A nanobody and its variants against a Pseudomonas PilZ domain

The starting design was a nanobody that sat against a PilZ domain-containing protein from Pseudomonas, reaching it with two loops, CDR2 and CDR3. All structures and effects on binding were computed with a model, not measured.

Target sequence: MSQTYQGTASVLLASRHLGVEPDECLNENVTVRLSESGTPTIARLEVDQPVQWPGHANHVEVRLPDGSVVKGVIVEINRQAEHAAWLTFSLDD

Starting design: EVQLVESGGGLVKPGGSLRLSCAASGRTISSKTMAWFRQAPGKEREFVSAIKRRGDTFYADSVKGRFTISRDNAKNSLYLQMNSLRAEDTAVYYCAASERIPFQLIPSNYDYWGQGTLVTVSS

Predicted structure:
Amino acid sequence: MSQTYQGTASVLLASRHLGVEPDECLNENVTVRLSESGTPTIARLEVDQPVQWPGHANHVEVRLPDGSVVKGVIVEINRQAEHAAWLTFSLDD
Amino acid sequence: EVQLVESGGGLVKPGGSLRLSCAASGRTISSKTMAWFRQAPGKEREFVSAIKRRGDTFYADSVKGRFTISRDNAKNSLYLQMNSLRAEDTAVYYCAASERIPFQLIPSNYDYWGQGTLVTVSS
């Protein structure tokens, strides 16, 4: 049974590279849809509003209202001209 | 499939300690998120604590600092050390496991459940 979440969340987008200070953009109160993407180890995050992106984003953390954190390494990013975007990420335990 | 059996429940005075065990059989639990939930009479099942595959732990605010979750992968077992017990901790405690990495720490995201072990904290 696949899982989904739709509602508000905090979305942290980060650029984390070895030997470099992380560049992080925290986005509060974002309306999101979070779902499994094909396999239970890959998640898809969809946002319907503009968010702040670091250069070369490669990590995401989604904090849900119940305090849960869903995070991992970004696999694919798709930014659409109408400020909607989605990304997939490899779920980190 | 995973079968979960809890043990270690019982009657304890306020301020006391108790250690719950959850023995898993079938598949290993090392690749799963494991959790403890509890259900008091007349209440809904609520989250207590979770441990993720890589060892990160999570606790409900009401138990933080008093309860400790741990896992022994070699024994395929999950534990809950409960210290400084209060009357409010009286409940049936359930061990649970998820095949996937749950987005939320809620009962519907867990696939396997034990039958529960009763903990009563009473003077």

Residues are numbered sequentially along each chain, not by an antibody scheme. In CDR3, Phe103 lay among the target's Gln3, Thr4, Leu34, Ser35, Ala43, Val70 and Leu91, while Arg100 formed a salt bridge with target Glu36. In CDR2, Lys52 hydrogen-bonded to the backbone of target Val69, and Arg53 and Arg54 met the target's acidic tail, Asp92 and Asp93.

The first edit was Phe58 to Tyr in CDR2, where the phenylalanine had made no lasting contact with the target. Predicted affinity rose sharply, and this became the best design so far. Tyr58 rested on target Ser68 and Val69, and binder Asp56 gained a salt bridge with target Lys71, although Arg54 lost a backbone hydrogen bond. The added hydroxyl probably suited this partly polar strand and helped CDR2 settle along it.

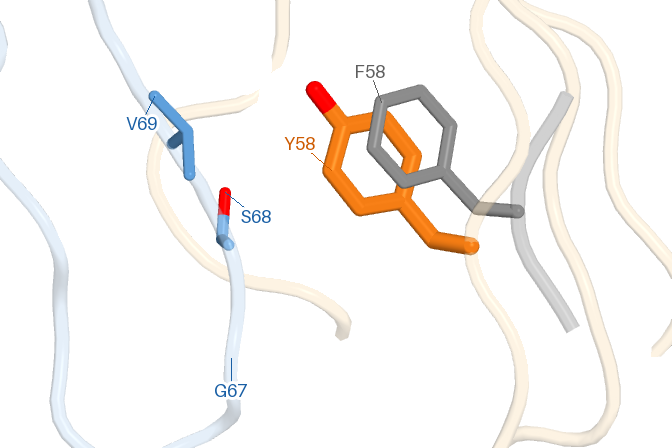
Phe58 to Tyr, with the old side chain in gray, the new one in orange, and target Gly67, Ser68 and Val69 in blue. Here and below, any dashes link polar atoms that lie close in one sampled model; the discussion ignores those that don't recur across predictions.

The next design combined Tyr58 to Asn with Arg100 to Pro. Tyr58 had lain on target Ser68 and Val69, and Arg100 had engaged target Glu36, Pro40 and the Met1 backbone. It scored far below the Tyr58 design and could not be placed reliably. Loss of the ring, loss of the charge or proline's constraint on CDR3 could each have contributed.

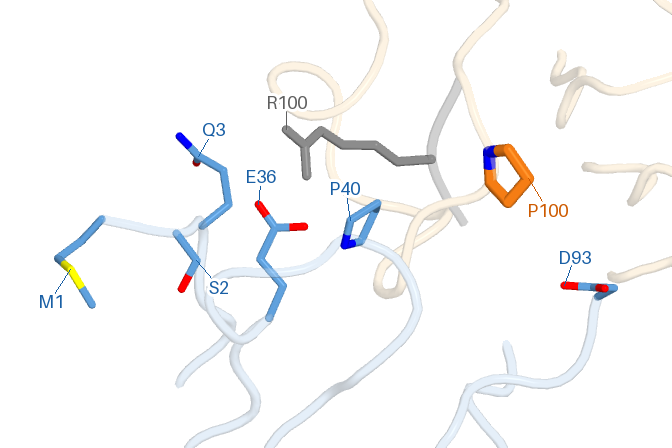
Arg100 to Pro, with target Met1, Gln3, Glu36 and Pro40.

Arg53 to Leu, Phe103 to Tyr and Leu105 to Ile were tried together. Arg53 had paired with target Asp93, Phe103 had occupied the patch around target Leu34 and Val70, and Leu105 in CDR3 had touched target Asp66 and Ser68. Predicted affinity fell steeply. No dependable pose emerged, so blame could not be divided among the lost charge, the added hydroxyl and the altered branching.

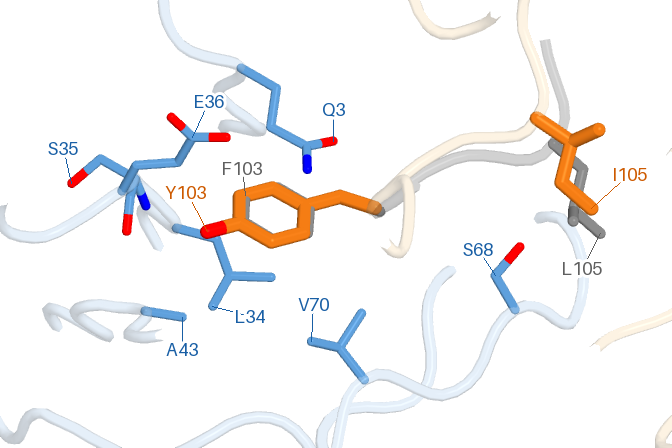
Phe103 to Tyr and Leu105 to Ile, with target Gln3, Leu34, Ser35, Ser68 and Val70.

Phe103 to Asn was made alone. Besides nestling its ring among the target's strands, Phe103 had made backbone hydrogen bonds to target Gln3 and Ser68. The design scored far below the best so far, and its position on the target was uncertain. A small polar amide probably could not replace a broad nonpolar ring against the target's leucine, alanine and valine side chains.

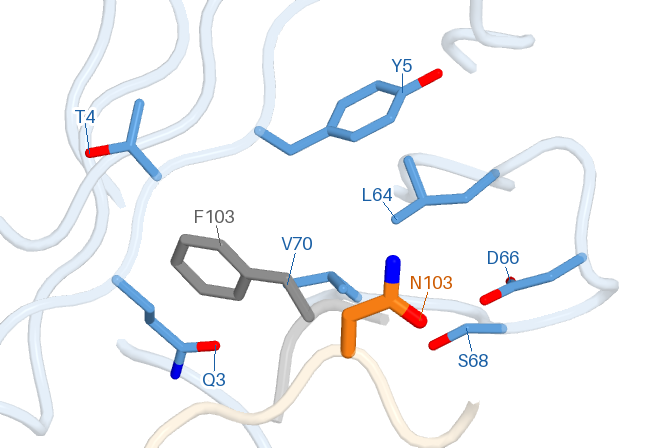
Phe103 to Asn, overlaid on the earlier design's pose, with target Gln3, Thr4, Ser68 and Val70.

Another design paired Tyr58 to Pro with Arg100 to Ser, replacing the ring on target Ser68 and Val69 and the charge facing target Glu36. Predicted affinity fell. Ser100 hydrogen-bonded to target Gln3 and Glu36 and still touched Pro40, but Pro58 found no steady partner. Binder Lys52 and Asp56 also lost their links to target Val69 and Lys71, suggesting that CDR2 had loosened from the strand.

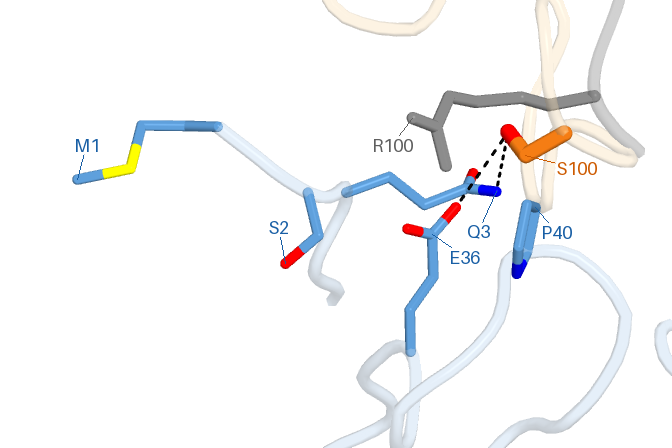
Arg100 to Ser, with target Met1, Gln3, Glu36 and Pro40.

Ile101 to Lys and Leu105 to Asn changed CDR3 on either side of Phe103. The isoleucine had leaned on target Leu91 and Asp93, the leucine on target Asp66 and Ser68. This design scored far below the Tyr58 design and had no trustworthy pose. Although lysine could in principle pair with the acidic tail, giving up nonpolar side chains here may have cost more.

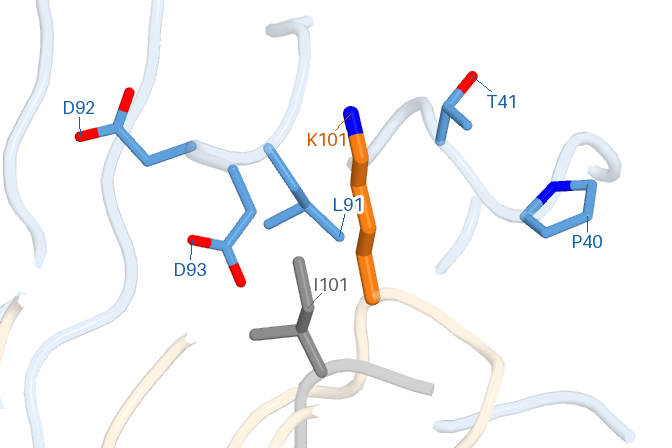
Ile101 to Lys, with target Pro40, Leu91, Asp92 and Asp93.

Gln104 to Glu put a charge on a CDR3 residue that lay against target Tyr5. Predicted affinity was essentially unchanged, and the edit was not kept. Glu104 held the same contact while sitting near the like charge of target Asp66. Its similar shape apparently served, with little net penalty from repulsion.

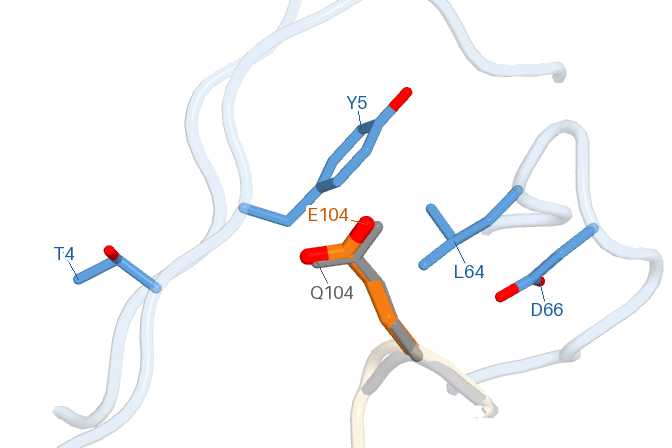
Gln104 to Glu, with target Thr4, Tyr5, Leu64 and Asp66.

Ile101 to His, Pro102 to Asn and Phe103 to Leu rewrote the middle of CDR3. Ile101 had touched target Leu91 and Asp93, Pro102 had grazed target Gln3 and Ser68, and Phe103 had covered the nonpolar patch. A large fall in predicted affinity followed, with no clear placement. Leucine may have been too small and the loop too flexible without proline, but the edits could not be separated.

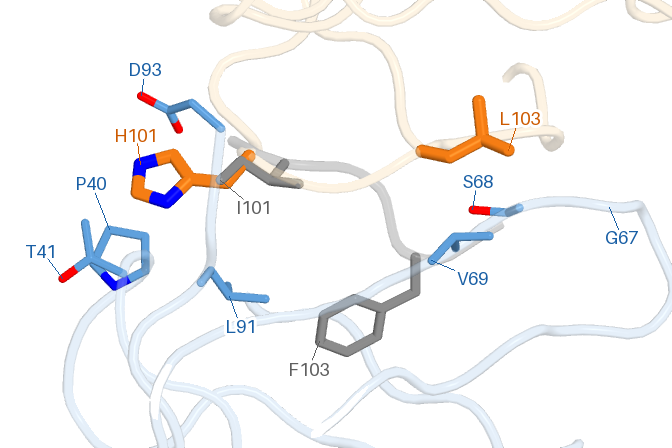
Phe103 to Leu and Ile101 to His, overlaid on the earlier design's pose, with target Pro40, Ser68, Val69, Leu91 and Asp93.

Arg54 to Asn came with Leu105 to Phe. The arginine had formed a salt bridge with target Asp92, and the leucine had rested on target Asp66 and Ser68. The design scored above the Tyr58 design and replaced it as the best so far. Asn54 made a backbone-to-backbone hydrogen bond with target Asp93, while Phe105 kept the Ser68 contact and a backbone bond to Asp66. A compact residue may have fitted the tail better, or the ring may have covered Ser68 better; neither edit was tested alone.

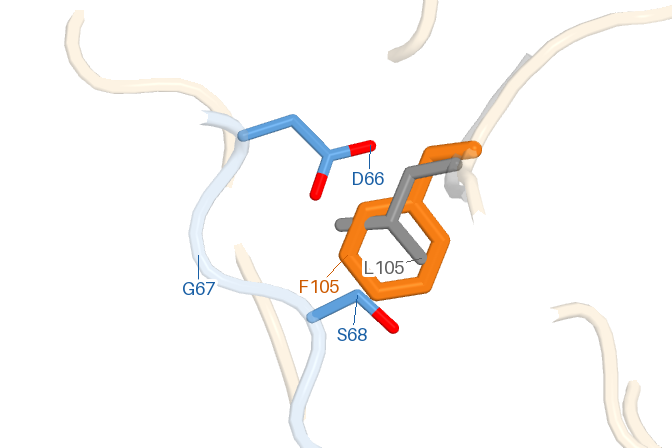
Leu105 to Phe, with target Asp66, Gly67 and Ser68.

On that background, Asp56 to Glu lengthened the CDR2 side chain that paired with target Lys71. The design scored about level with the best so far and was not adopted. The salt bridge persisted, presumably because a flexible lysine can reach either acid.

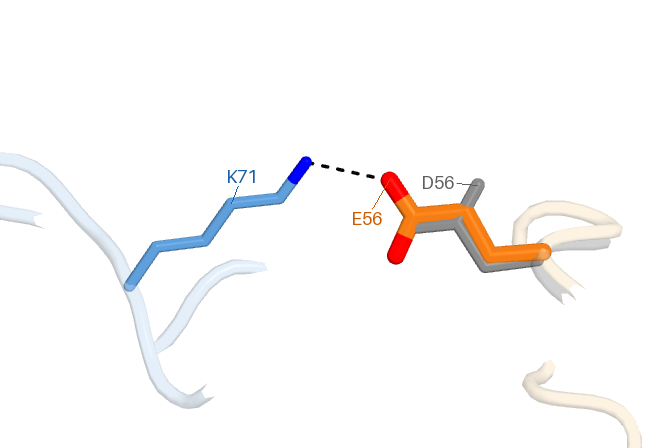
Asp56 to Glu, with target Lys71.

Arg100 to Asn and Asn109 to Asp followed, both in CDR3. Arg100 had paired with target Glu36, whereas Asn109 had only brushed target Gln3. Predicted affinity fell a long way. Asn100 touched target Pro40 without replacing the salt bridge, and Asp109 remained marginal. Making the loop more negative near Glu36 was a plausible cause.

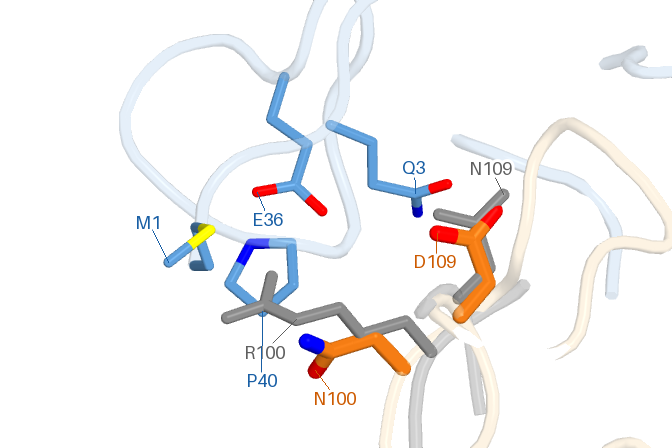
Arg100 to Asn and Asn109 to Asp, with target Met1, Gln3, Glu36 and Pro40.

Tyr58 to Leu and Asn109 to Gly replaced the ring on target Ser68 and Val69 and the side chain skimming target Gln3. The result scored far below the best design so far. Neither new residue held a contact, and binder Lys52 and Asp56 lost their bonds to target Val69 and Lys71. The same losses had accompanied Pro58, suggesting that tyrosine supported its neighbors, though glycine might also have loosened CDR3.

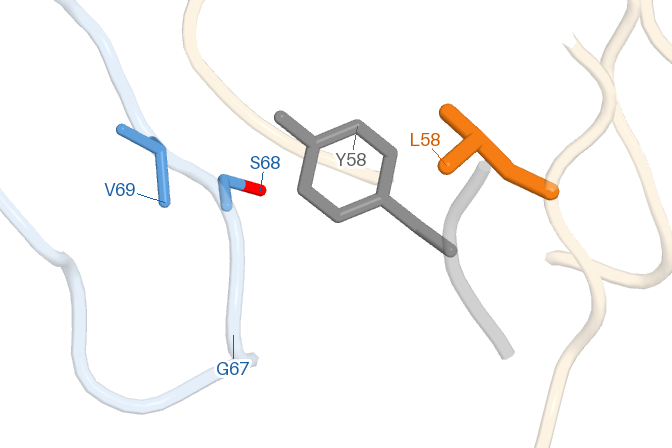
Tyr58 to Leu, with target Gly67, Ser68 and Val69.

Lys32 to Tyr in CDR1 was combined with Asp56 to Glu and Ile101 to Val. Lys32 had lacked a steady partner, Asp56 had paired with target Lys71, and Ile101 had touched target Asp93. Predicted affinity rose, and all three edits were carried forward. Val101 reached target Leu91 as well as Asp93, Glu56 kept the salt bridge, and Tyr32 stayed out of regular contact. Since Glu56 alone had been neutral, valine's fit or an indirect effect of Tyr32 seemed the likelier source.

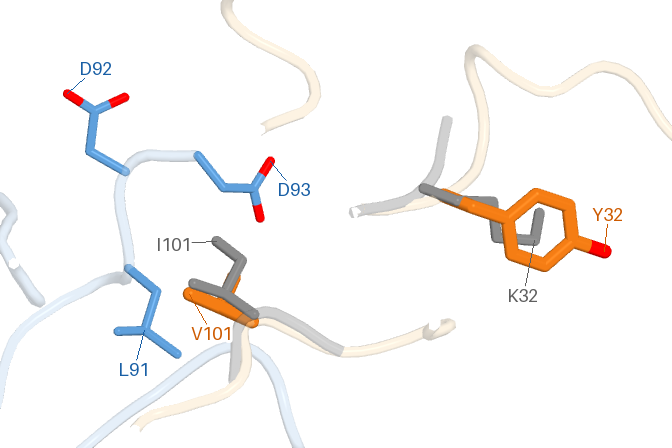
Ile101 to Val and Lys32 to Tyr, with target Leu91, Asp92 and Asp93.

The next design carried Asn54 to Arg, Val101 to Ile and Phe105 to Asn. On the target, Asn54 had touched Asp93, Val101 had met Leu91 and Asp93, and Phe105 had engaged Asp66 and Ser68. It scored far below the best so far and lacked a reliable pose. Arg54 and Ile101 had both been tolerated earlier, so suspicion fell on the small polar residue at position 105.

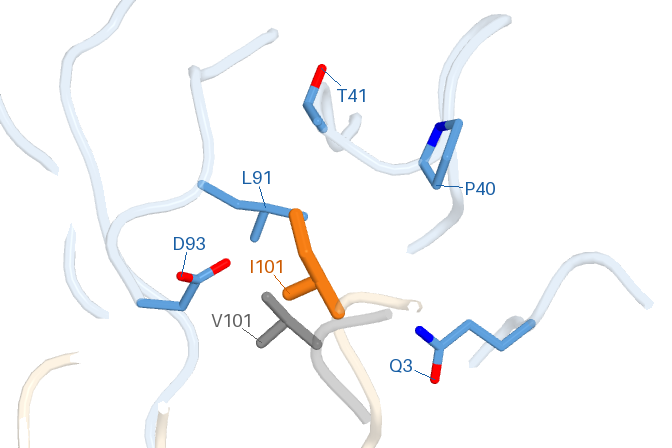
Val101 to Ile, overlaid on the earlier design's pose, with target Gln3, Pro40, Leu91 and Asp93.

Pro102 to Ile and Phe103 to Arg altered the proline that grazed target Gln3 and Ser68 and the ring against target Leu34 and Val70. Predicted affinity fell heavily, and the model could not settle on a placement. Burying a charge in a largely nonpolar patch was probably costly, and removing proline may have reshaped the loop.

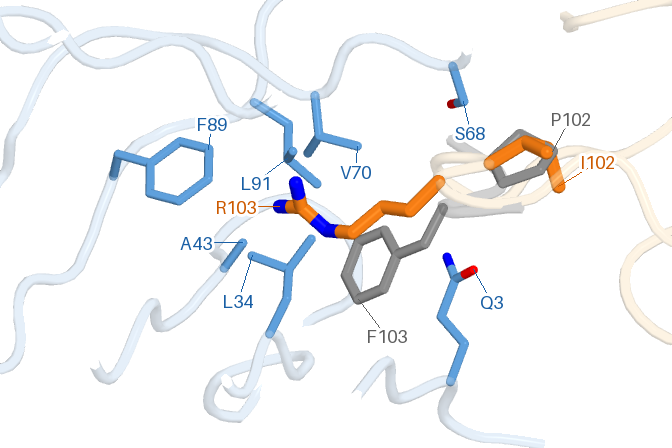
Phe103 to Arg and Pro102 to Ile, overlaid on the earlier design's pose, with target Leu34, Ala43, Val70, Phe89 and Leu91.

Arg53 to His changed only the CDR2 residue that formed a salt bridge with target Asp93. This design scored below the best so far. His53 still touched Asp93 and hydrogen-bonded to its backbone, but the ion pair was gone, and binder Tyr58 slipped off target Val69. Shorter and mostly uncharged, histidine was probably a poorer partner for the acidic tail.

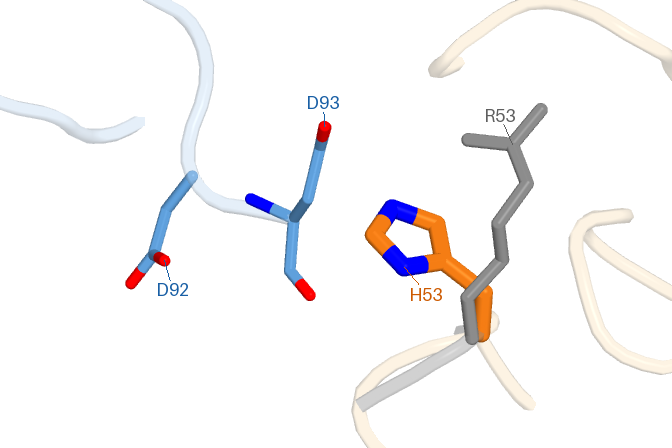
Arg53 to His, with target Asp92 and Asp93.

Tyr58 to Trp was paired with Arg100 to Ile. Tyr58 had covered target Ser68 and Val69, and Arg100 had engaged target Met1, Glu36 and Pro40. The fall in predicted affinity was large. Trp58 kept only Val69, Ile100 lay against target Met1 and Gln3, and binder Phe105 lost its backbone bond to target Asp66. Nonpolar contact apparently did not make up for the salt bridge, though the bulkier ring may have shared the blame.

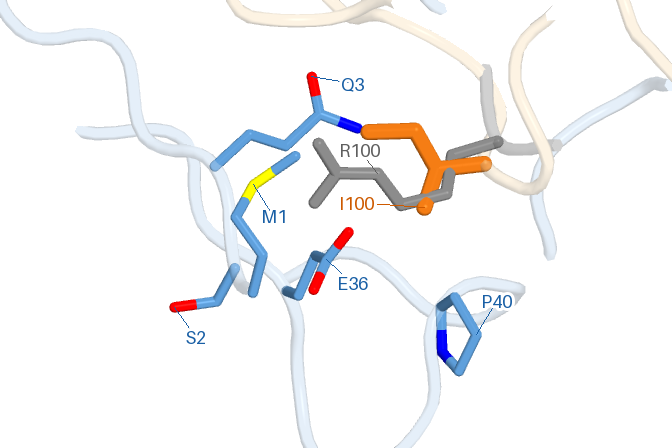
Arg100 to Ile, with target Met1, Gln3, Glu36 and Pro40.

Arg53 to Lys, Arg100 to His and Phe103 to Gln changed the partners of target Asp93, Glu36 and the nonpolar patch, respectively. The design scored far below the best so far, with no credible pose. Lysine preserved the charge at position 53, so the largely neutral histidine and the polar glutamine seemed likelier causes.

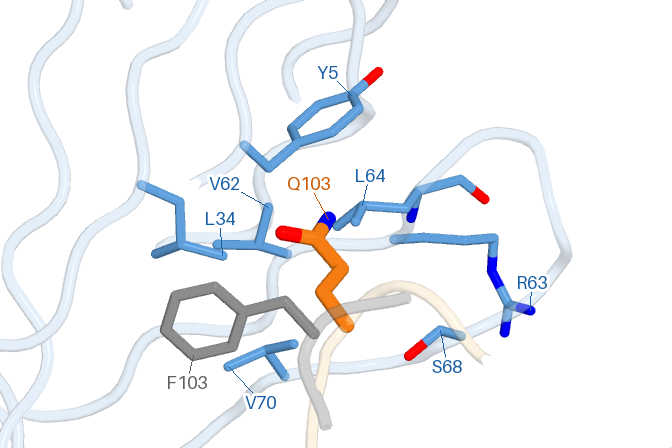
Phe103 to Gln, overlaid on the earlier design's pose, with target Tyr5, Leu34, Leu64, Ser68 and Val70.

Arg53 to Tyr and Phe103 to Tyr replaced the charge facing target Asp93 and the ring beside target Leu34 and Val70. Predicted affinity fell sharply. Tyr53 touched Asp93 without a salt bridge, while Tyr103 kept the phenylalanine's contacts and added a hydrogen bond to the backbone of target Ser35. The lost ion pair and the cost of burying a hydroxyl may both have mattered, but the contacts did not fully explain so large a fall.

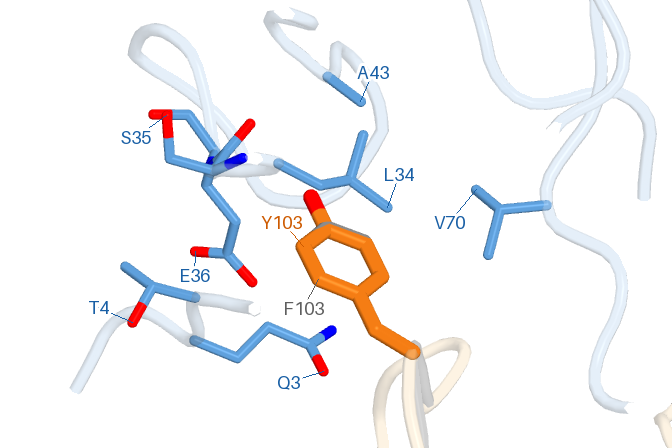
Phe103 to Tyr, with target Gln3, Thr4, Leu34, Ser35 and Val70.

The best design overall carried Lys32 to Tyr, Arg54 to Asn, Asp56 to Glu, Phe58 to Tyr, Ile101 to Val and Leu105 to Phe. It scored far above the start, and its interface was predicted with confidence.

Final design: EVQLVESGGGLVKPGGSLRLSCAASGRTISSYTMAWFRQAPGKEREFVSAIKRNGETYYADSVKGRFTISRDNAKNSLYLQMNSLRAEDTAVYYCAASERVPFQFIPSNYDYWGQGTLVTVSS

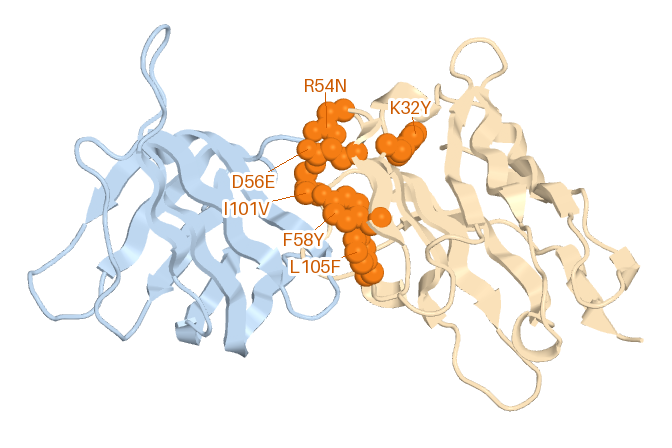
The whole final complex, with the target in pale blue, the binder in pale orange and the side chains that differ from the start as orange spheres.

The predictions favored a CDR3 that set Phe103 against target Leu34 and Val70, with backbone hydrogen bonds to target Gln3 and Ser68. Around it they favored nonpolar residues, valine at 101 and phenylalanine at 105, although neither was tested alone, and an arginine at 100 to meet target Glu36. In CDR2, the clearest preferences were tyrosine at 58, along target Ser68 and Val69, and arginine at 53, opposite target Asp93. Either acid at 56 served target Lys71, and position 54 did not need a charge.

The predictions disfavored designs that gave up the arginine at 53 or 100, replaced Tyr58, or put polar side chains at 101 or 105, though most of that evidence came from combined edits. Every design without Phe103 scored far below its parent, even when the substitute was as similar as tyrosine.